The starting design is an antibody Fv, a heavy-chain and a light-chain variable domain, with no settled position on its target, the sigma-54 modulation protein of Nonlabens. All structures and effects on binding here are a computer model's estimates, not measurements.

Target: MIHFNYVHVPTNKKLEKFTTEKLQVLHEESKIRRIDITYKKMFDIKNRTREVAMIQVSLSNKNVFCEIESLNFKKSVSIAVDTLMNELVEEHNLLSA

Starting design: VH: EVQLLESGGRLVQPGGSLTLSCAASGFTSDDYAMSWLRQAPGKGLEWVSGINWLLEEIYYAASVKGRFTISRDNSKNTLYLQMNSLTADDTAVYYCAKERFYSSYRDSFAYWGQGTLVTVSS VL: DIQMTQSPSTLSASVGDRVNITCRASQSISDYLAWYQQKPGKAPKFLMYKASNLATGVPSRFSGSGSGTEFTLTISSLQPDDFATYYCQHSFSYPFTFGQGTKVEIK

Predicted complex (target, then binder):
């Protein structure tokens, strides 16, 4: 089950669809119970918009969390999913005893 | 698997210069945050410099600002630290490290190299 | 710059003991705190991130708590592999800074 949250950002169904499609690479992890995504907008000291993706994956016994700041949400989401994928693969290999 | 390998550490005279390299492999994106850290013999850890390609930001510790320059070769996946005006206080094992996330201030150093020793002595 | 202060500086313990290490920040760092383990002659090993999240492959006897200015690393039942020096580090803002370390020694 995927839950979307927004901080200082209007809801955006197109972004949710993009994120859901990116998260498909994680579906092979049968231990995933919930995914929470937060989109947050911030401004840096150079007046650039920082578009933050925060993704928490809830497993049976633990959570894996990733927070990526970049200049656009799609890039932040893509990198967050890649990071989580790598960490979940490492978790799976270590837990496969 | 992420692998980081530092090189270039050697004995240098005070006032000298040295370039350290960190060869990185095992990840599929060039958009990452990396840092140099150091540890003087028998002492604790000190963050030296960091670069975050996603935010286009470069930072230095006050102790090295103006003397050290961090850079990356985009084609070689290699991080560099150019060190100038070296003093005995710069003697340390230098590590390169990669953050778990690409964000420069909300993450931690998940991957470390084995280090390269820089000795500044007459 | 944010100062990080660890206590104790050295801790003597036996296998099976519960161990607590405290880290204090000179200002609030929210929960942007990491813990590292380092053995002599080795690079630091990533242990925990964002105050309470276990790094991949770290045994569940390690746990972390805290937010704001005070944080604790707990080892619930000390094992022989756990004798090492432990460092906290904030990632709230540049420059990142480390605590001075806590050496956990065999009693």

Residues are numbered sequentially along each chain. Each design is made from, and compared with, the best so far, called the reference.

## Design 1

What does heavy-chain Arg100→Tyr, in CDR-H3, do?

Prediction: Affinity falls. An aromatic ring replaces a positive charge, but the antibody is not reliably placed with either, so contacts cannot explain the drop. The starting design remains the reference.

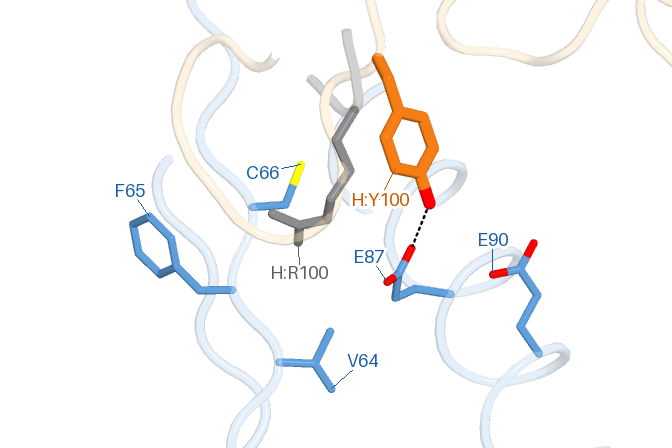
Heavy-chain Arg100→Tyr with target Phe65 and Glu87; in close-ups the old side chain is gray, the new one orange and the target's residues blue. The close-ups each come from a single predicted structure, whose polar contacts are dashed; the text counts only contacts that most of the models share.

## Design 2

How does light-chain Asn53→Phe, in CDR-L2, fare?

Prediction: Affinity rises sharply, and this design becomes the reference. The previously unsettled antibody now docks, with Phe53 against target strand residues Gln56, Asn63, Val64 and Phe65. A broad, nonpolar ring probably covers this surface better than a small polar amide.

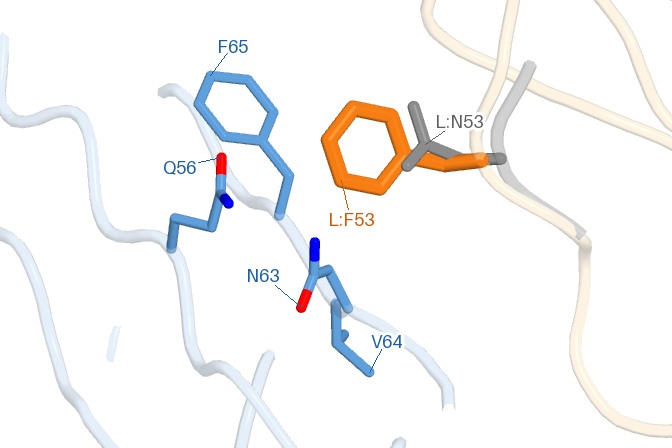
Light-chain Asn53→Phe with target Gln56, Asn63, Val64 and Phe65.

## Design 3

What follows from light-chain Ala55→Met and Thr56→Met, both in CDR-L2?

Prediction: Affinity falls, so neither is kept. Met55, like alanine, only grazes target Lys62. Thr56 rested on target Glu90, whereas Met56 lies against Glu87 and Glu91. Long nonpolar side chains may suit this acidic helix poorly, and new hydrogen bonds from the heavy chain to target Lys46 and Glu69 evidently do not compensate.

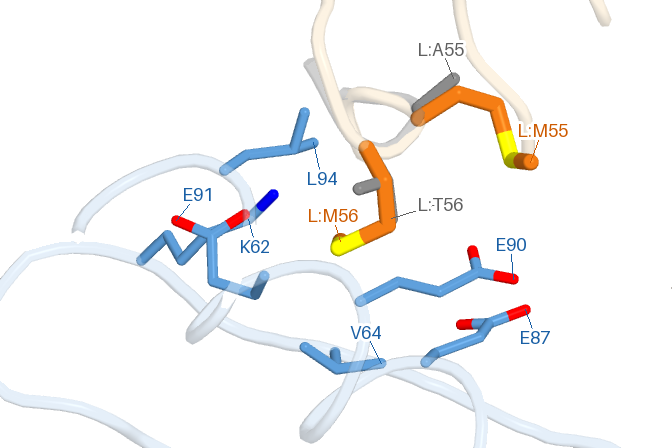
Light-chain Ala55→Met and Thr56→Met with target Lys62, Glu87, Glu90 and Glu91.

## Design 4

What happens with heavy-chain Leu54→Pro and Leu55→Val in CDR-H2, plus Ser104→Asp in CDR-H3?

Prediction: Affinity falls steeply, and the docking becomes uncertain. Leu54 lay against target Ser70, Lys75 and Ile79. Leu55 touched target Arg50, Glu69 and Ser70, its backbone hydrogen-bonding to Arg48. Proline and valine may distort this loop, and Asp104 adds negative charge where serine skimmed target Glu69, but the effects cannot be separated.

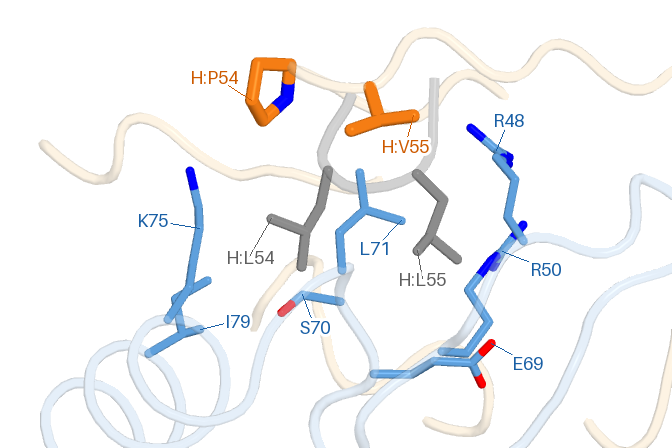
Heavy-chain Leu54→Pro and Leu55→Val with target Arg48, Ser70, Lys75 and Ile79.

## Design 5

How does heavy-chain Ser103→Ile, in CDR-H3, fare alongside light-chain Phe53→Asn?

Prediction: There is a large fall in affinity, with no dependable pose. Ser103 only brushed target Glu67 and Ile68, while Phe53 covered the patch around target Phe65. Undoing Design 2 is the likelier cause, though isoleucine is not tested alone.

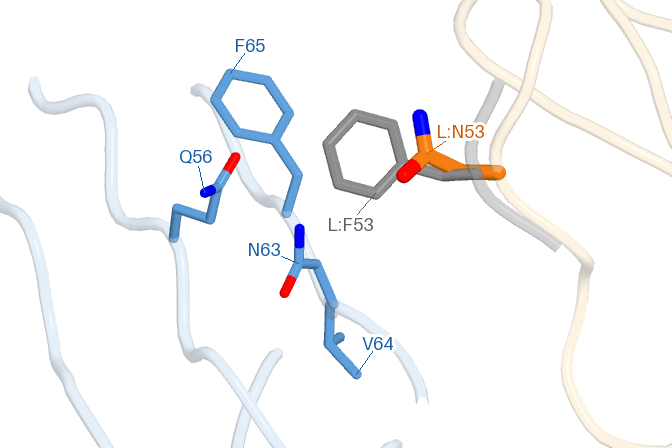
Light-chain Phe53→Asn with target Gln56, Asn63, Val64 and Phe65.

## Design 6

What comes of heavy-chain Phe101→Leu and Tyr105→Ser in CDR-H3, with light-chain Phe53→Pro?

Prediction: Affinity falls a long way, and the antibody loses its defined position. The heavy-chain rings made only glancing contact, Phe101 with target Thr83 and Asn86, and Tyr105 with target Glu67 and Glu69. Suspicion rests mainly on Pro53, which lacks phenylalanine's reach and may strain CDR-L2.

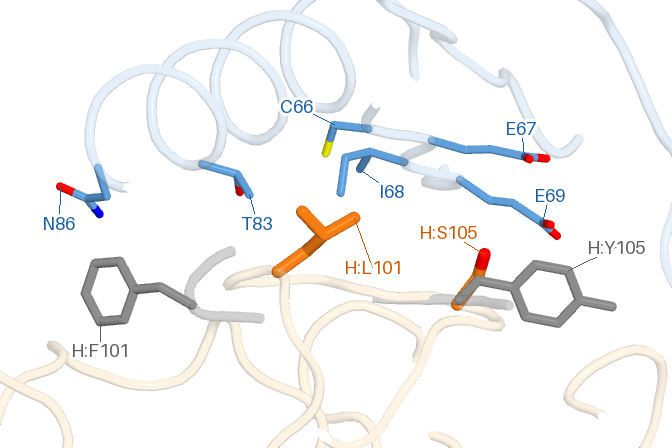
Heavy-chain Phe101→Leu and Tyr105→Ser with target Glu67, Glu69, Thr83 and Asn86.

## Design 7

What do heavy-chain Glu57→Tyr in CDR-H2, and Phe101→Ser and Tyr105→Ser in CDR-H3, do together?

Prediction: Affinity rises, and all three enter the reference. Glu57 formed salt bridges with target Arg48 and Arg50 but sat near negatively charged Asp44. Tyr57 instead leans on target loop residues Ile45 and Lys46. Ser101 settles against target Thr83, and Ser105 hydrogen-bonds to target Glu69. Less repulsion and a closer CDR-H3 fit may both help, but no single mutation can be credited.

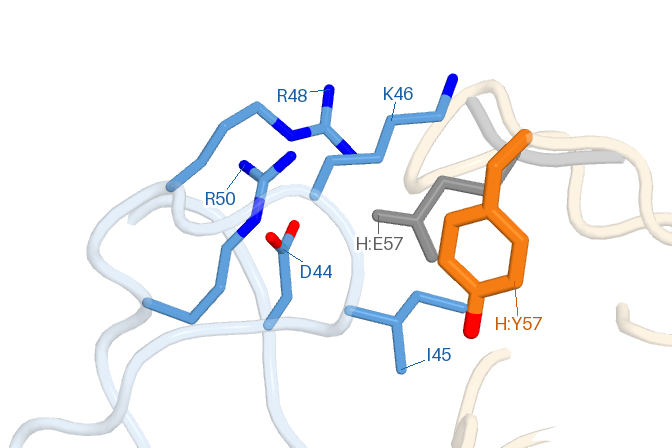
Heavy-chain Glu57→Tyr with target Asp44, Ile45, Lys46, Arg48 and Arg50.

## Design 8

What is the effect of heavy-chain Arg100→Thr and Ser108→Pro in CDR-H3, with light-chain Phe53→Asn?

Prediction: Affinity falls heavily, leaving no clear docking. Arg100 formed a salt bridge with target Glu87 and a hydrogen bond to the backbone of target Phe65; short, neutral threonine is unlikely to replace these. The Phe53 ring also goes. Ser108 had no lasting contact, although proline could reshape its loop.

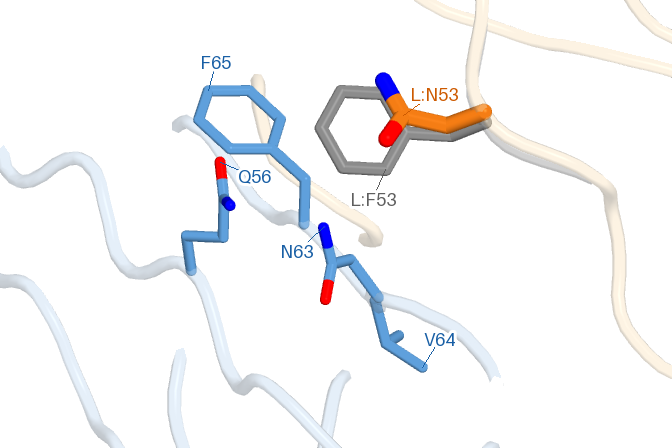
Light-chain Phe53→Asn with target Gln56, Asn63, Val64 and Phe65.

## Design 9

How do heavy-chain Ser105→Glu and light-chain Phe53→Met compare with the reference?

Prediction: Affinity falls. Glu105 gains a salt bridge to target Arg50, but trades serine's hydrogen bond to target Glu69 for likely repulsion. Met53 keeps target Asn63 and Phe65 while losing Gln56 and Val64. Elsewhere, heavy-chain Tyr57 gains contact with target Asp44, but salt bridges vanish from heavy-chain Asp31 to target Lys75 and from light-chain Lys50 to target Glu67. Either mutation could be responsible.

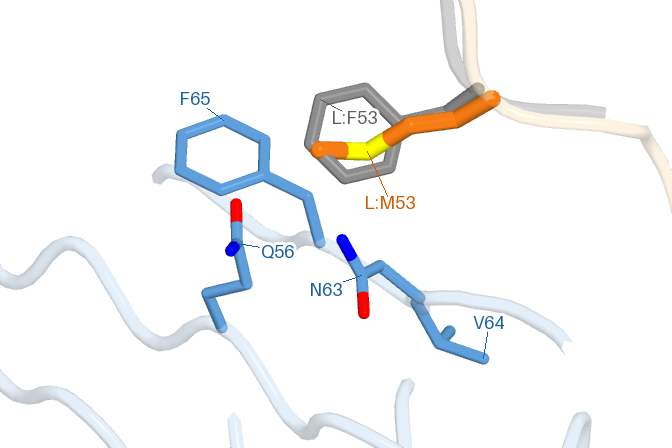
Light-chain Phe53→Met with target Gln56, Asn63, Val64 and Phe65.

## Design 10

What does heavy-chain Leu55→Glu do on its own?

Prediction: Affinity holds about level, and the reference keeps leucine. The backbone hydrogen bond to target Arg48 survives, and another forms to Lys46. Packing shifts from target Arg50 and Glu69 to Asp44, putting the new charge near both acidic residues. Gains and costs seem to cancel.

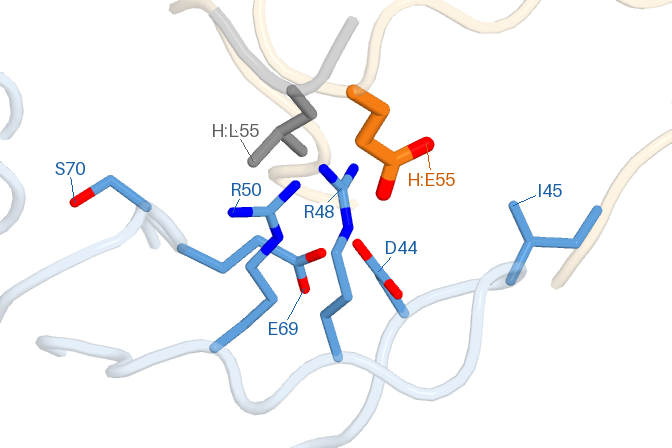
Heavy-chain Leu55→Glu with target Asp44, Arg48, Arg50 and Glu69.

## Design 11

What follows from heavy-chain Arg106→Asp, in CDR-H3?

Prediction: This single mutation brings a steep fall in affinity and an unresolved pose. Arg106 formed a salt bridge with target Glu69. Aspartate probably turns attraction into repulsion along a strand that also carries Glu67.

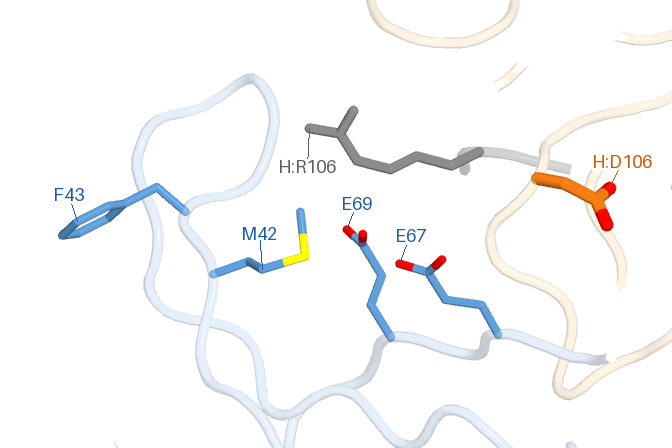
Heavy-chain Arg106→Asp with target Glu67 and Glu69.

## Design 12

How does heavy-chain Tyr59→Phe, in CDR-H2, fare with heavy-chain Arg100→Ala?

Prediction: Affinity falls sharply, and placement becomes unreliable. Tyr59 rested on target Ile45, and phenylalanine removes only its hydroxyl. Alanine cannot reproduce Arg100's bonds to target Glu87 and the Phe65 backbone, making it the more plausible, though unproven, cause.

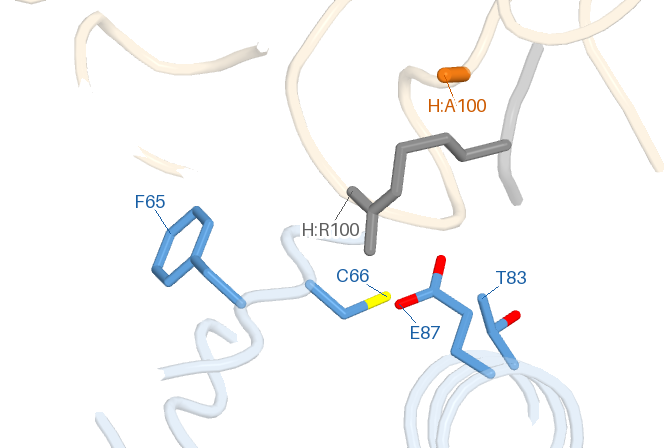
Heavy-chain Arg100→Ala with target Phe65 and Glu87.

## Design 13

What happens with heavy-chain Arg100→His and light-chain Thr56→Leu?

Prediction: The fall in affinity is large, and no firm pose emerges. Histidine is shorter than arginine and mostly uncharged, so it probably pairs poorly with target Glu87. Leucine removes a small polar side chain from beside target Glu90. Both may contribute.

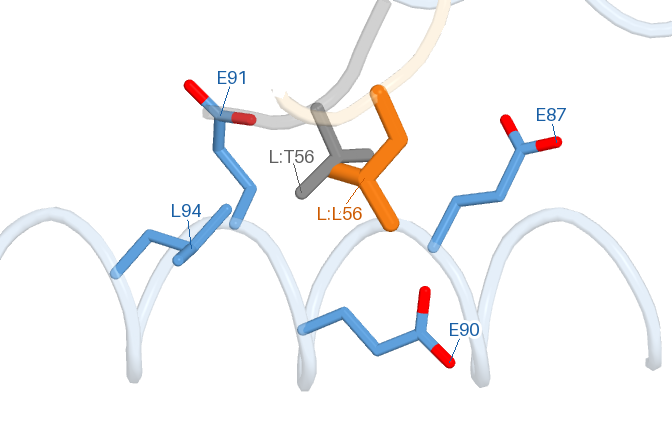
Light-chain Thr56→Leu with target Glu87, Glu90 and Glu91.

## Design 14

What does heavy-chain Ser101→Arg do?

Prediction: Affinity falls. Arginine sits against target Thr83 as serine did, without gaining a salt bridge. Heavy-chain Tyr57 and Ser103 add hydrogen bonds to the target backbone at Ile45 and Glu69, respectively, so the contacts leave the drop unexplained.

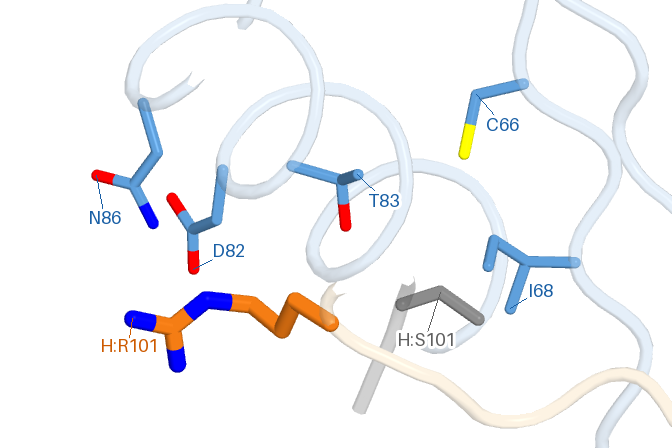
Heavy-chain Ser101→Arg with target Asp82, Thr83 and Asn86.

## Design 15

What comes of heavy-chain Leu54→Tyr in CDR-H2 and Glu99→Gly in CDR-H3?

Prediction: Affinity rises, and both are kept. In the reference, Leu54 touches only target Ser70; Tyr54 also reaches Lys75, although that lysine loses its salt bridge to heavy-chain Asp31. Neither Glu99 nor Gly99 makes steady contact. Broader packing, less negative charge or a more flexible loop could each explain the gain.

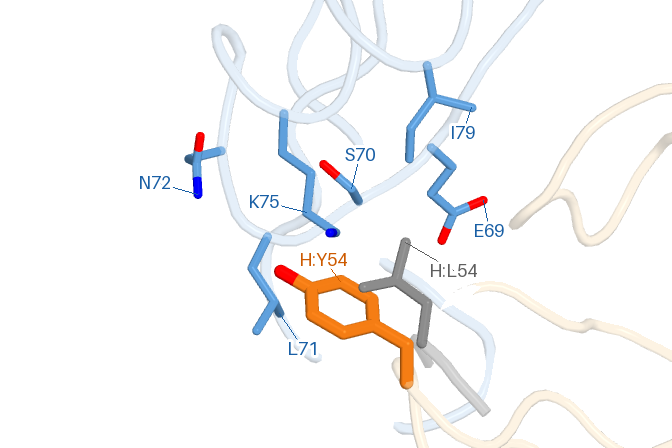
Heavy-chain Leu54→Tyr with target Ser70, Lys75 and Ile79.

## What the target wants

Design 15 is the best overall, with far higher predicted affinity than the start and an interface modelled with moderate confidence. It carries light-chain Phe53 and heavy-chain Tyr54, Tyr57, Gly99, Ser101 and Ser105.

Final design: VH: EVQLLESGGRLVQPGGSLTLSCAASGFTSDDYAMSWLRQAPGKGLEWVSGINWYLEYIYYAASVKGRFTISRDNSKNTLYLQMNSLTADDTAVYYCAKGRSYSSSRDSFAYWGQGTLVTVSS VL: DIQMTQSPSTLSASVGDRVNITCRASQSISDYLAWYQQKPGKAPKFLMYKASFLATGVPSRFSGSGSGTEFTLTISSLQPDDFATYYCQHSFSYPFTFGQGTKVEIK

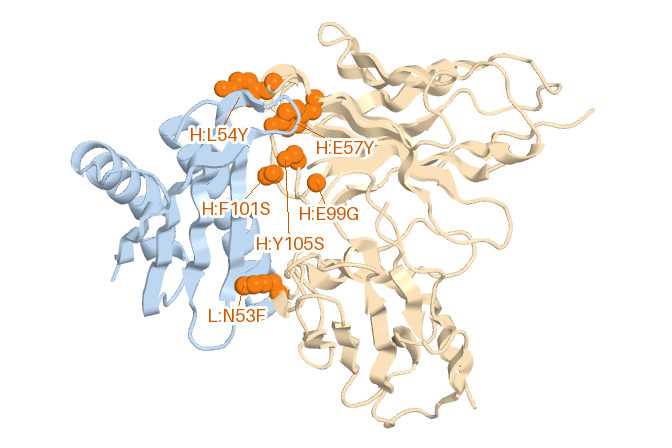
The final complex, with the target pale blue, the antibody pale orange and side chains that differ from the start as orange spheres.

The predictions most clearly favor an aromatic ring at light-chain 53, covering the target's strand surface around Phe65, which light-chain Tyr49 and Lys50 also contact.

Toward the target's acidic residues, they favor positive or polar partners: heavy-chain Arg100 for Glu87, heavy-chain Ser105 for Glu69, light-chain Tyr32 for Glu67 and light-chain Thr56 beside Glu90 and Glu91. Heavy-chain Arg106 appears worth keeping, although its salt bridge is not among the final contacts.

In the heavy chain's CDR-H2, the favored design sets Tyr54 against target Ser70 and Lys75, Tyr57 against Asp44 and Tyr59 against Ile45. Position 55 hydrogen-bonds through its backbone to target Arg48 and accepts leucine or glutamate.

The predictions argue against aspartate at heavy-chain 106 and arginine at heavy-chain 101. With less certainty, since these mutations mostly came in combinations, they also disfavor replacing light-chain Phe53 or heavy-chain Arg100, glutamate at heavy-chain 105, and bulky nonpolar side chains at light-chain 56.